Side-chain replacements in an antibody Fv against janus-B

The target is sex-regulated protein janus-B (janB) of Drosophila pseudoobscura pseudoobscura: MKILNCFSLIGQCAKPILRTYTSPAADLLKLPRVDIKEGKLRYLLLSVYIHGETKHARTVVRGWNTDSHDDIYYKNVRAMEKLGLCTKCLGGGKMDNDESARKIKIHGSCKTFGAANHHKTKEILLSSSKYKNFNITVKK

The starting Fv has a heavy chain (HC) and a light chain (LC), each numbered sequentially: VH: EVQLVESGGGLVKPGGSLRLSCAASGFTFSDYTMSWVRQTPEKRLEWVAYISYGGSYTYFPDSVQGRFTISRDNAKNSLYLQMNSLRAEDTAVYYCAREEWGDWEGFDYWGQGTTVTVSS VL: DIVMTQTPLSLSVTPGQPASISCKSSQSLLDSDGKTYLNWYLQKPGQSPQLLIYEVSNRFSGVPDRFSGSGSGTDFTLKISRVEAEDVGVYYCMQGTHFPWTFGGGTKVEIK

Predicted starting complex, target first:
């Protein structure tokens, strides 16, 4: 909480703002299961969990229009570490996400982490409110 | 079988505009991403525009970014290239090209081409 | 942009003899998915380009087995084991790994 001390003796304008407490468990539950861009994407399937507590892992889909799967991985690792969370890559691939056509095509692999289970990725996308009515196909 | 037929080429003055069309048949047009590729008088090939199968996203090289737009009408099996602020270096034969559905990143079928000449 | 350099610019081949065309890229064409998106096209006189080889070495449907592709990283080769009269035209390599997609300058193949 970075606003704990907004209270001032000279220019007091408001009550002290209560600091919002967050924990790794709460932050894990708040993670979007799906965070993908529109376009021709590389994607990773990631397992995110509290250090030492793999039984509460959350599987998430992350897709970004970048030249390398490694860029996606390291960005997500850094973001999760700030929340006290560990990340394990379950593989990757590519997507063509055309939101106006409500179509996603999933295929391919990642050299570093191998191919993701694209059918699991499809399940996760269809469970989300944004993509539940999309025509999602897996090639391979 | 697969056919792509371009039209709309012609002579235009620098700074002018031209709209190219490509009529597709022999395949389910809405299942494929499409591109325009041009061939200069020096016989160089240049990719100039890409459109997703629903039209949601497009890509362009810097040489035409902001001057060309690409669109499609899946109900009419038609692809379009709107070319604005034309320059002499845009003189070329323009092909529409189909990308193979999947993962190999290239063009499996090309039209016959339509000629655009930009000259005073 | 990735520069694709083809050599030679032209070649004349006696029918039945082999031909070899080189394509070099200014950067590696190995994608982070483990594939290399290097394609070869043939443009016969008066025609539009047609696909010969995709992903370095895969022949497109209907392409004779006298055409073969090889290479990795930045160096690629198209070989024609026995050139026939119908093989005359301009050959282009193309990379699909990095936007913008770019083509080589072409290699003209003639029968002498």
């Amino acid at each position: 909480m970075k606003i704990l001390n907004c209270f001032s003796l000279i220019g007091q304008c408001a009550k002290p703002i209560l600091r919002t407490y967050t924990s790794p468990a709460a932050d894990l539950l708040k993670l979007p299961r799906v965070d993908i861009k529109e376009g021709k994407l590389r994607y990773l399937l990631l397992s995110v969990y509290i250090h030492g507590e793999t039984k509460h892992a959350r599987t998430v889909v992350r897709g970004w229009n970048t030249d390398s799967h490694d860029d996606i991985y390291y960005k997500n690792v850094r973001a999760m570490e700030k929340l006290g969370l560990c990340t394990k890559c379950l593989g990757g691939g590519k997507m063509d996400n055309d939101e106006s056509a409500r179509k996603i095509k999933i295929h391919g692999s990642c050299k570093t982490f191998g191919a993701a289970n694209h059918h699991k990725t499809k399940e996760i996308l269809l469970s989300s409110s944004k993509y539940k009515n999309f025509n999602i196909t897996v090639k391979k | 079988e697969v056919q792509l037929v371009e039209s709309g080429g012609g002579l235009v003055k620098p700074g002018g505009s031209l709209r190219l069309s490509c009529a597709a048949s022999g395949f389910t047009f809405s299942d494929y991403t499409m591109s325009w590729v041009r061939q200069t008088p020096e016989k160089r090939l240049e990719w100039v525009a890409y459109i997703s199968y629903g039209g949601s996203y497009t890509y362009f090289p810097d040489s035409v970014q902001g001057r060309f737009t690409i669109s499609r009408d899946n109900a009419k099996n038609s692809l379009y290239l709107q070319m604005n602020s034309l320059r002499a270096e845009d003189t070329a034969v323009y092909y529409c090209a189909r990308e193979e559905w999947g993962d190999w990143e290239g063009f499996d079928y090309w039209g016959q081409g339509t000629t655009v000449t930009v000259s005073s | 942009d990735i520069v694709m350099t083809q050599t030679p610019l032209s070649l004349s081949v006696t029918p039945g003899q082999p031909a070899s065309i080189s394509c070099k890229s200014s950067q590696s064409l190995l994608d982070s998915d483990g594939k290399t998106y290097l394609n070869w096209y043939l443009q016969k006189p008066g025609q539009s380009p047609q696909l010969l080889i995709y992903e370095v070495s895969n022949r497109f449907s209907g392409v004779p087995d006298r055409f073969s592709g090889s290479g990795s990283g930045t160096d690629f080769t198209l070989k024609i084991s026995r050139v026939e009269a119908e093989d005359v035209g301009v050959y282009y390599c193309m990379q699909g790994t990095h936007f913008p997609w770019t083509f080589g300058g072409g290699t003209k193949v003639e029968i002498k």

All structures and effects on binding are computed, not measured, and reflect how a predicted interface was judged.

The first mutant combines HC Thr33Ser and LC Lys35Tyr. If these replacements go ahead, the starting design is predicted to be matched as a binder. Neither position contacts the target steadily before or after, and the starting design remains the running best.

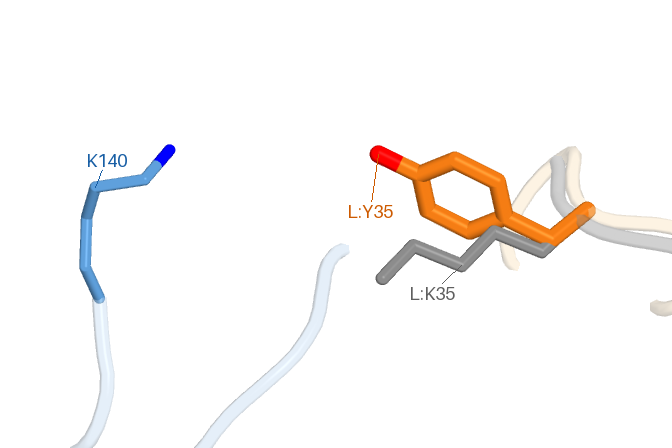
LC Lys35Tyr is shown with target Lys140, with the old side chain gray, the new one orange and the target blue. Here and below, any dashes link polar atoms that lie close in one sampled model; a bond that most other predictions lack is treated as absent in the text.

The binder with HC Gly54Arg, Glu99Gln and Trp101Gln is predicted to underperform the running best by far. Originally, the HC Gly54 backbone hydrogen-bonds to target Asp98 and Ser100, HC Glu99 forms a salt bridge with target Lys40, and HC Trp101 lies against target Lys105 and Lys139. The mutant cannot be placed reliably on the target. Crowding, lost charge and lost aromatic surface could each contribute.

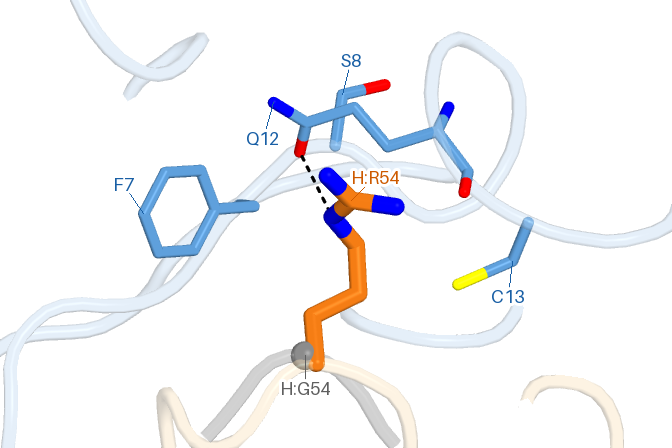
HC Gly54Arg is shown with target Phe7, Ser8, Gln12 and Cys13, with the old binder laid onto the new pose.

Should HC Trp101Gln and LC Ser32Gln be adopted, the target is expected to be held far more weakly. The small LC Ser32 fits against target Ser68 and His69 and hydrogen-bonds to target Arg42, His69 and Lys111. Again no dependable binding mode emerges. Glutamine may be too long for this spot, although the loss of HC Trp101, shared with the previous mutant, could be enough.

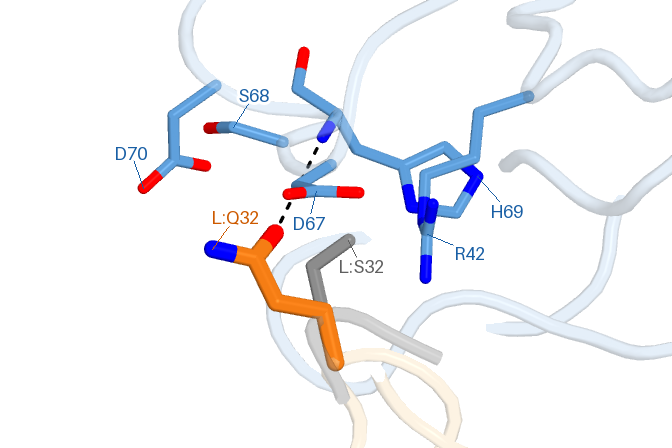
LC Ser32Gln is shown with target Arg42, Ser68 and His69.

Given HC Thr33Ser, HC Glu99Tyr and LC Asn39Tyr, predicted binding rises sharply. HC Tyr99 gives up the salt bridge and only grazes target Lys40, HC Ser33 brushes target Asp96, and LC Tyr39 makes no lasting contact. Nearby, HC Ser56 and Tyr57 gain hydrogen bonds to target Ser100 and Asp96, respectively. The benefit may come from resettled loops, but no single replacement can be credited. All three enter the running best.

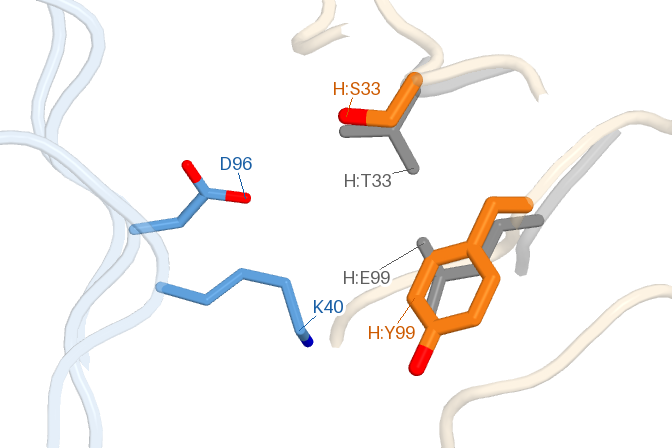
HC Glu99Tyr and Thr33Ser are shown with target Lys40 and Asp96.

If HC Gly106Ala, LC Tyr39Asn and LC Gly96Ala are made, the modelled binding roughly equals that of the running best. None of these positions engages the target in either form, and contacts elsewhere are both gained and lost. This suggests that LC Tyr39 is not essential, but the mutant is not kept.

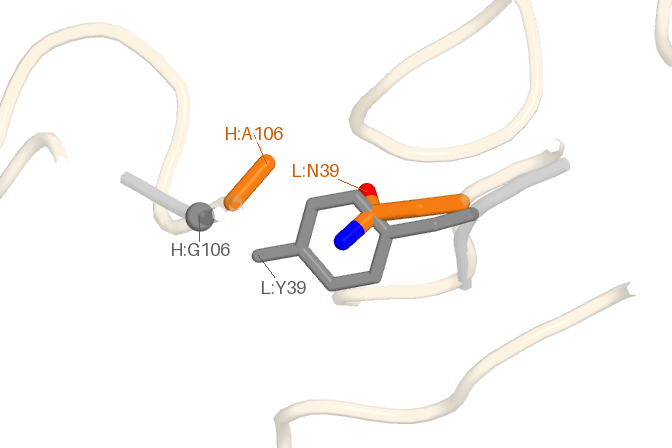
HC Gly106Ala and LC Tyr39Asn are shown, with no target residue close enough to draw.

The mutant with HC Trp104Leu and LC Thr97Glu is predicted to outbind the running best. LC Thr97 scarcely reaches target Arg42, whereas the longer, negatively charged glutamate forms a salt bridge with it. HC position 104 has no steady contact with either side chain. The new bridge is a plausible cause, though HC Asp31 and Glu100 also gain bridges, to target Lys103 and Lys139 respectively. Both replacements are carried forward.

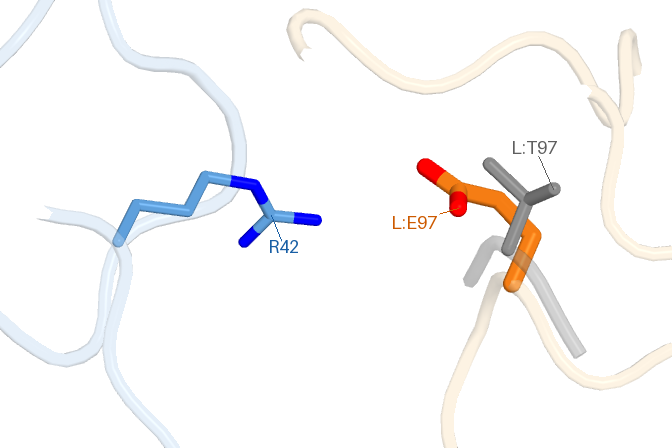
LC Thr97Glu is shown with target Arg42.

Should HC Gly106Ala, LC Tyr39Asn and LC Glu97Thr be adopted, the computed hold on the target weakens. Restoring threonine removes the salt bridge to target Arg42, while the other two positions stay out of contact. This fits a useful role for LC Glu97, but the accompanying replacements may share the cost.

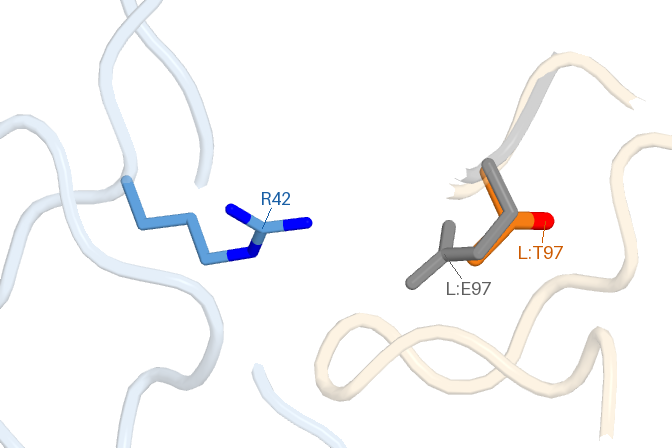
LC Glu97Thr is shown with target Arg42.

With HC Tyr99Gln alone, predicted binding drops steeply. In the running best this tyrosine now hydrogen-bonds to target Lys40, whereas glutamine finds no steady partner on the target. HC Tyr59 also loses its bond to that lysine's backbone. Polarity alone thus seems insufficient, and the rigid ring probably both fills space and positions the hydroxyl. Tyrosine stays.

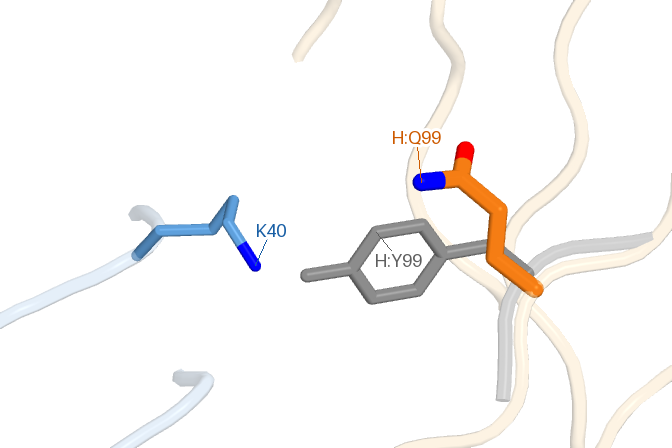
HC Tyr99Gln is shown with target Lys40.

If HC Gly106Ala goes ahead by itself, the running best is expected to remain the better binder. Neither residue contacts the target, and target Ser100 merely trades a hydrogen bond from HC Gly54 for one from HC Ser56. The contacts do not explain the loss, but this replacement could account for some of the earlier decline seen with LC Glu97Thr.

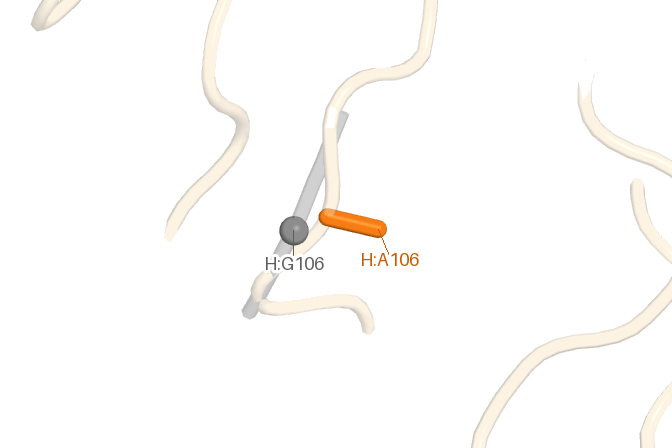
HC Gly106Ala is shown, with no target residue near enough to draw.

The binder with HC Asp103Glu and Gly106Ala approximately matches the running best in the prediction. HC position 103 loses a glancing contact with target Lys140, and the alanine again makes none. The cost of alanine therefore appears to depend on what accompanies it. This pair is set aside.

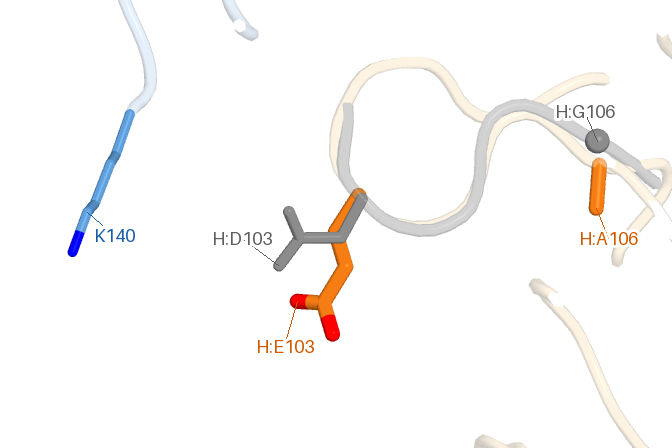
HC Asp103Glu and Gly106Ala are shown with target Lys140.

Should HC Asp103Glu, LC Lys35Arg and LC Phe99Tyr be adopted, the target is predicted to be held slightly more tightly. HC Glu103 gives up the faint contact with target Lys140, LC Arg35 newly brushes target His107, and LC Tyr99 grazes target Lys40 as phenylalanine does. These conservative changes offer no clear explanation for the small gain. Together they form the new running best.

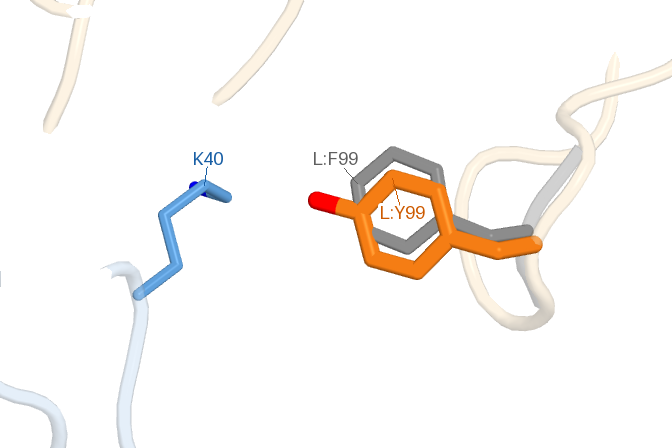
LC Phe99Tyr is shown with target Lys40.

Given HC Gly106Ala, LC Tyr39Asn and LC Gly96Ser, modelled binding stays about level. None of the three positions holds the target before or after. HC Trp101 exchanges contact with target Thr137 for contact with target Lys94, Met95 and Asp96, apparently without net benefit. The running best is unchanged.

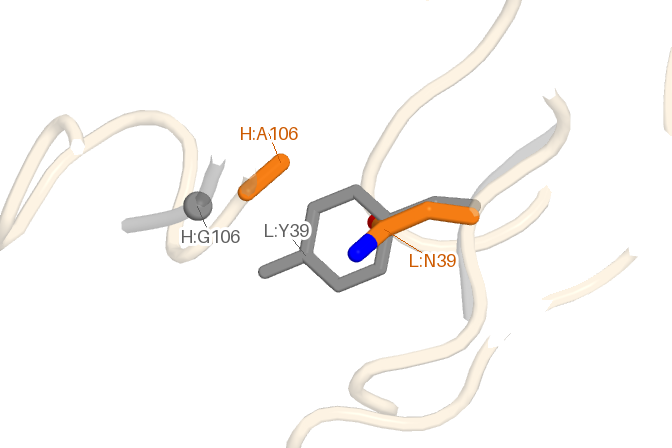
HC Gly106Ala and LC Tyr39Asn are shown, with the target too distant to draw.

If HC Trp101Tyr goes ahead, the running best is predicted to be the stronger binder. Tryptophan spreads across target Lys105, Ile106, His107, Thr137 and Lys139. Tyrosine rests on target Asp96, Lys105 and His107 and hydrogen-bonds to the backbone of target Met95 and Asp96. The new bonds seem not to repay the lost packing of the broader indole ring, so tryptophan is retained.

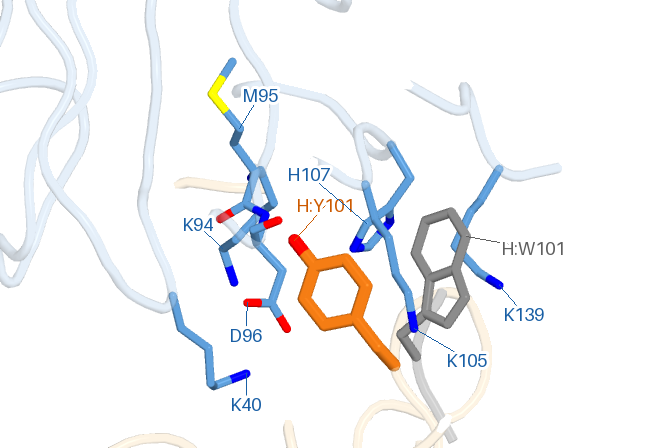
HC Trp101Tyr is shown with target Met95, Asp96, Lys105, His107 and Lys139.

The mutant with HC Tyr53Gln and LC Asp33Gln is computed to bind far less well than the running best. HC Tyr53 lies against target Asp96, Asp98, Ala101, Lys103 and Lys105 and hydrogen-bonds to the target backbone, while LC Asp33 forms a salt bridge with target Lys94. With both glutamines, the binder's placement becomes uncertain. Loss of the ring, the charge or both may be responsible.

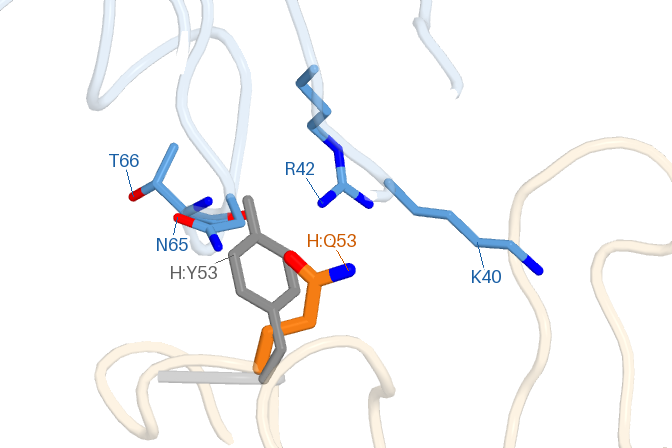
HC Tyr53Gln is shown with target Lys40, Arg42, Asn65 and Thr66, with the old binder laid onto the new pose.

The best design overall carries HC Thr33Ser, Glu99Tyr, Asp103Glu and Trp104Leu, with LC Lys35Arg, Asn39Tyr, Thr97Glu and Phe99Tyr. Its interface is modelled with confidence, and it is predicted to bind far better than the starting design.

Its sequence is: VH: EVQLVESGGGLVKPGGSLRLSCAASGFTFSDYSMSWVRQTPEKRLEWVAYISYGGSYTYFPDSVQGRFTISRDNAKNSLYLQMNSLRAEDTAVYYCARYEWGELEGFDYWGQGTTVTVSS VL: DIVMTQTPLSLSVTPGQPASISCKSSQSLLDSDGRTYLYWYLQKPGQSPQLLIYEVSNRFSGVPDRFSGSGSGTDFTLKISRVEAEDVGVYYCMQGEHYPWTFGGGTKVEIK

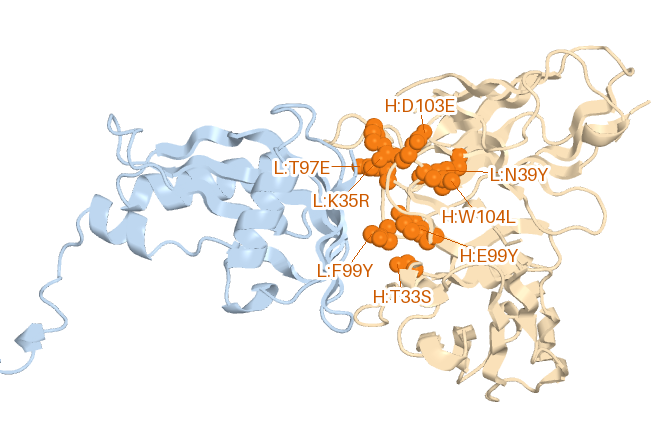
The final complex is shown with the target pale blue, the binder pale orange and the side chains that differ from the start as orange spheres.

Against this lysine-rich face of janB, the predictions favor aromatic side chains accompanied by acidic ones. The main rings are HC Trp101, across the target strands bearing Lys105 and Lys139, and HC Tyr99, at target Lys40. HC Tyr53 probably belongs with them. The favored design pairs LC Asp31, Asp33 and Glu97 with the patch formed by target Arg42 and Lys94, and HC Asp31, Glu100 and Glu105 with target Lys103, Lys139 and Lys40, respectively.

The predictions also favor keeping HC Gly54 and LC Ser32 small, although that evidence comes from combined replacements. They argue against glutamine at HC position 99, a smaller side chain at HC position 101, and alanine introduced alone at HC position 106.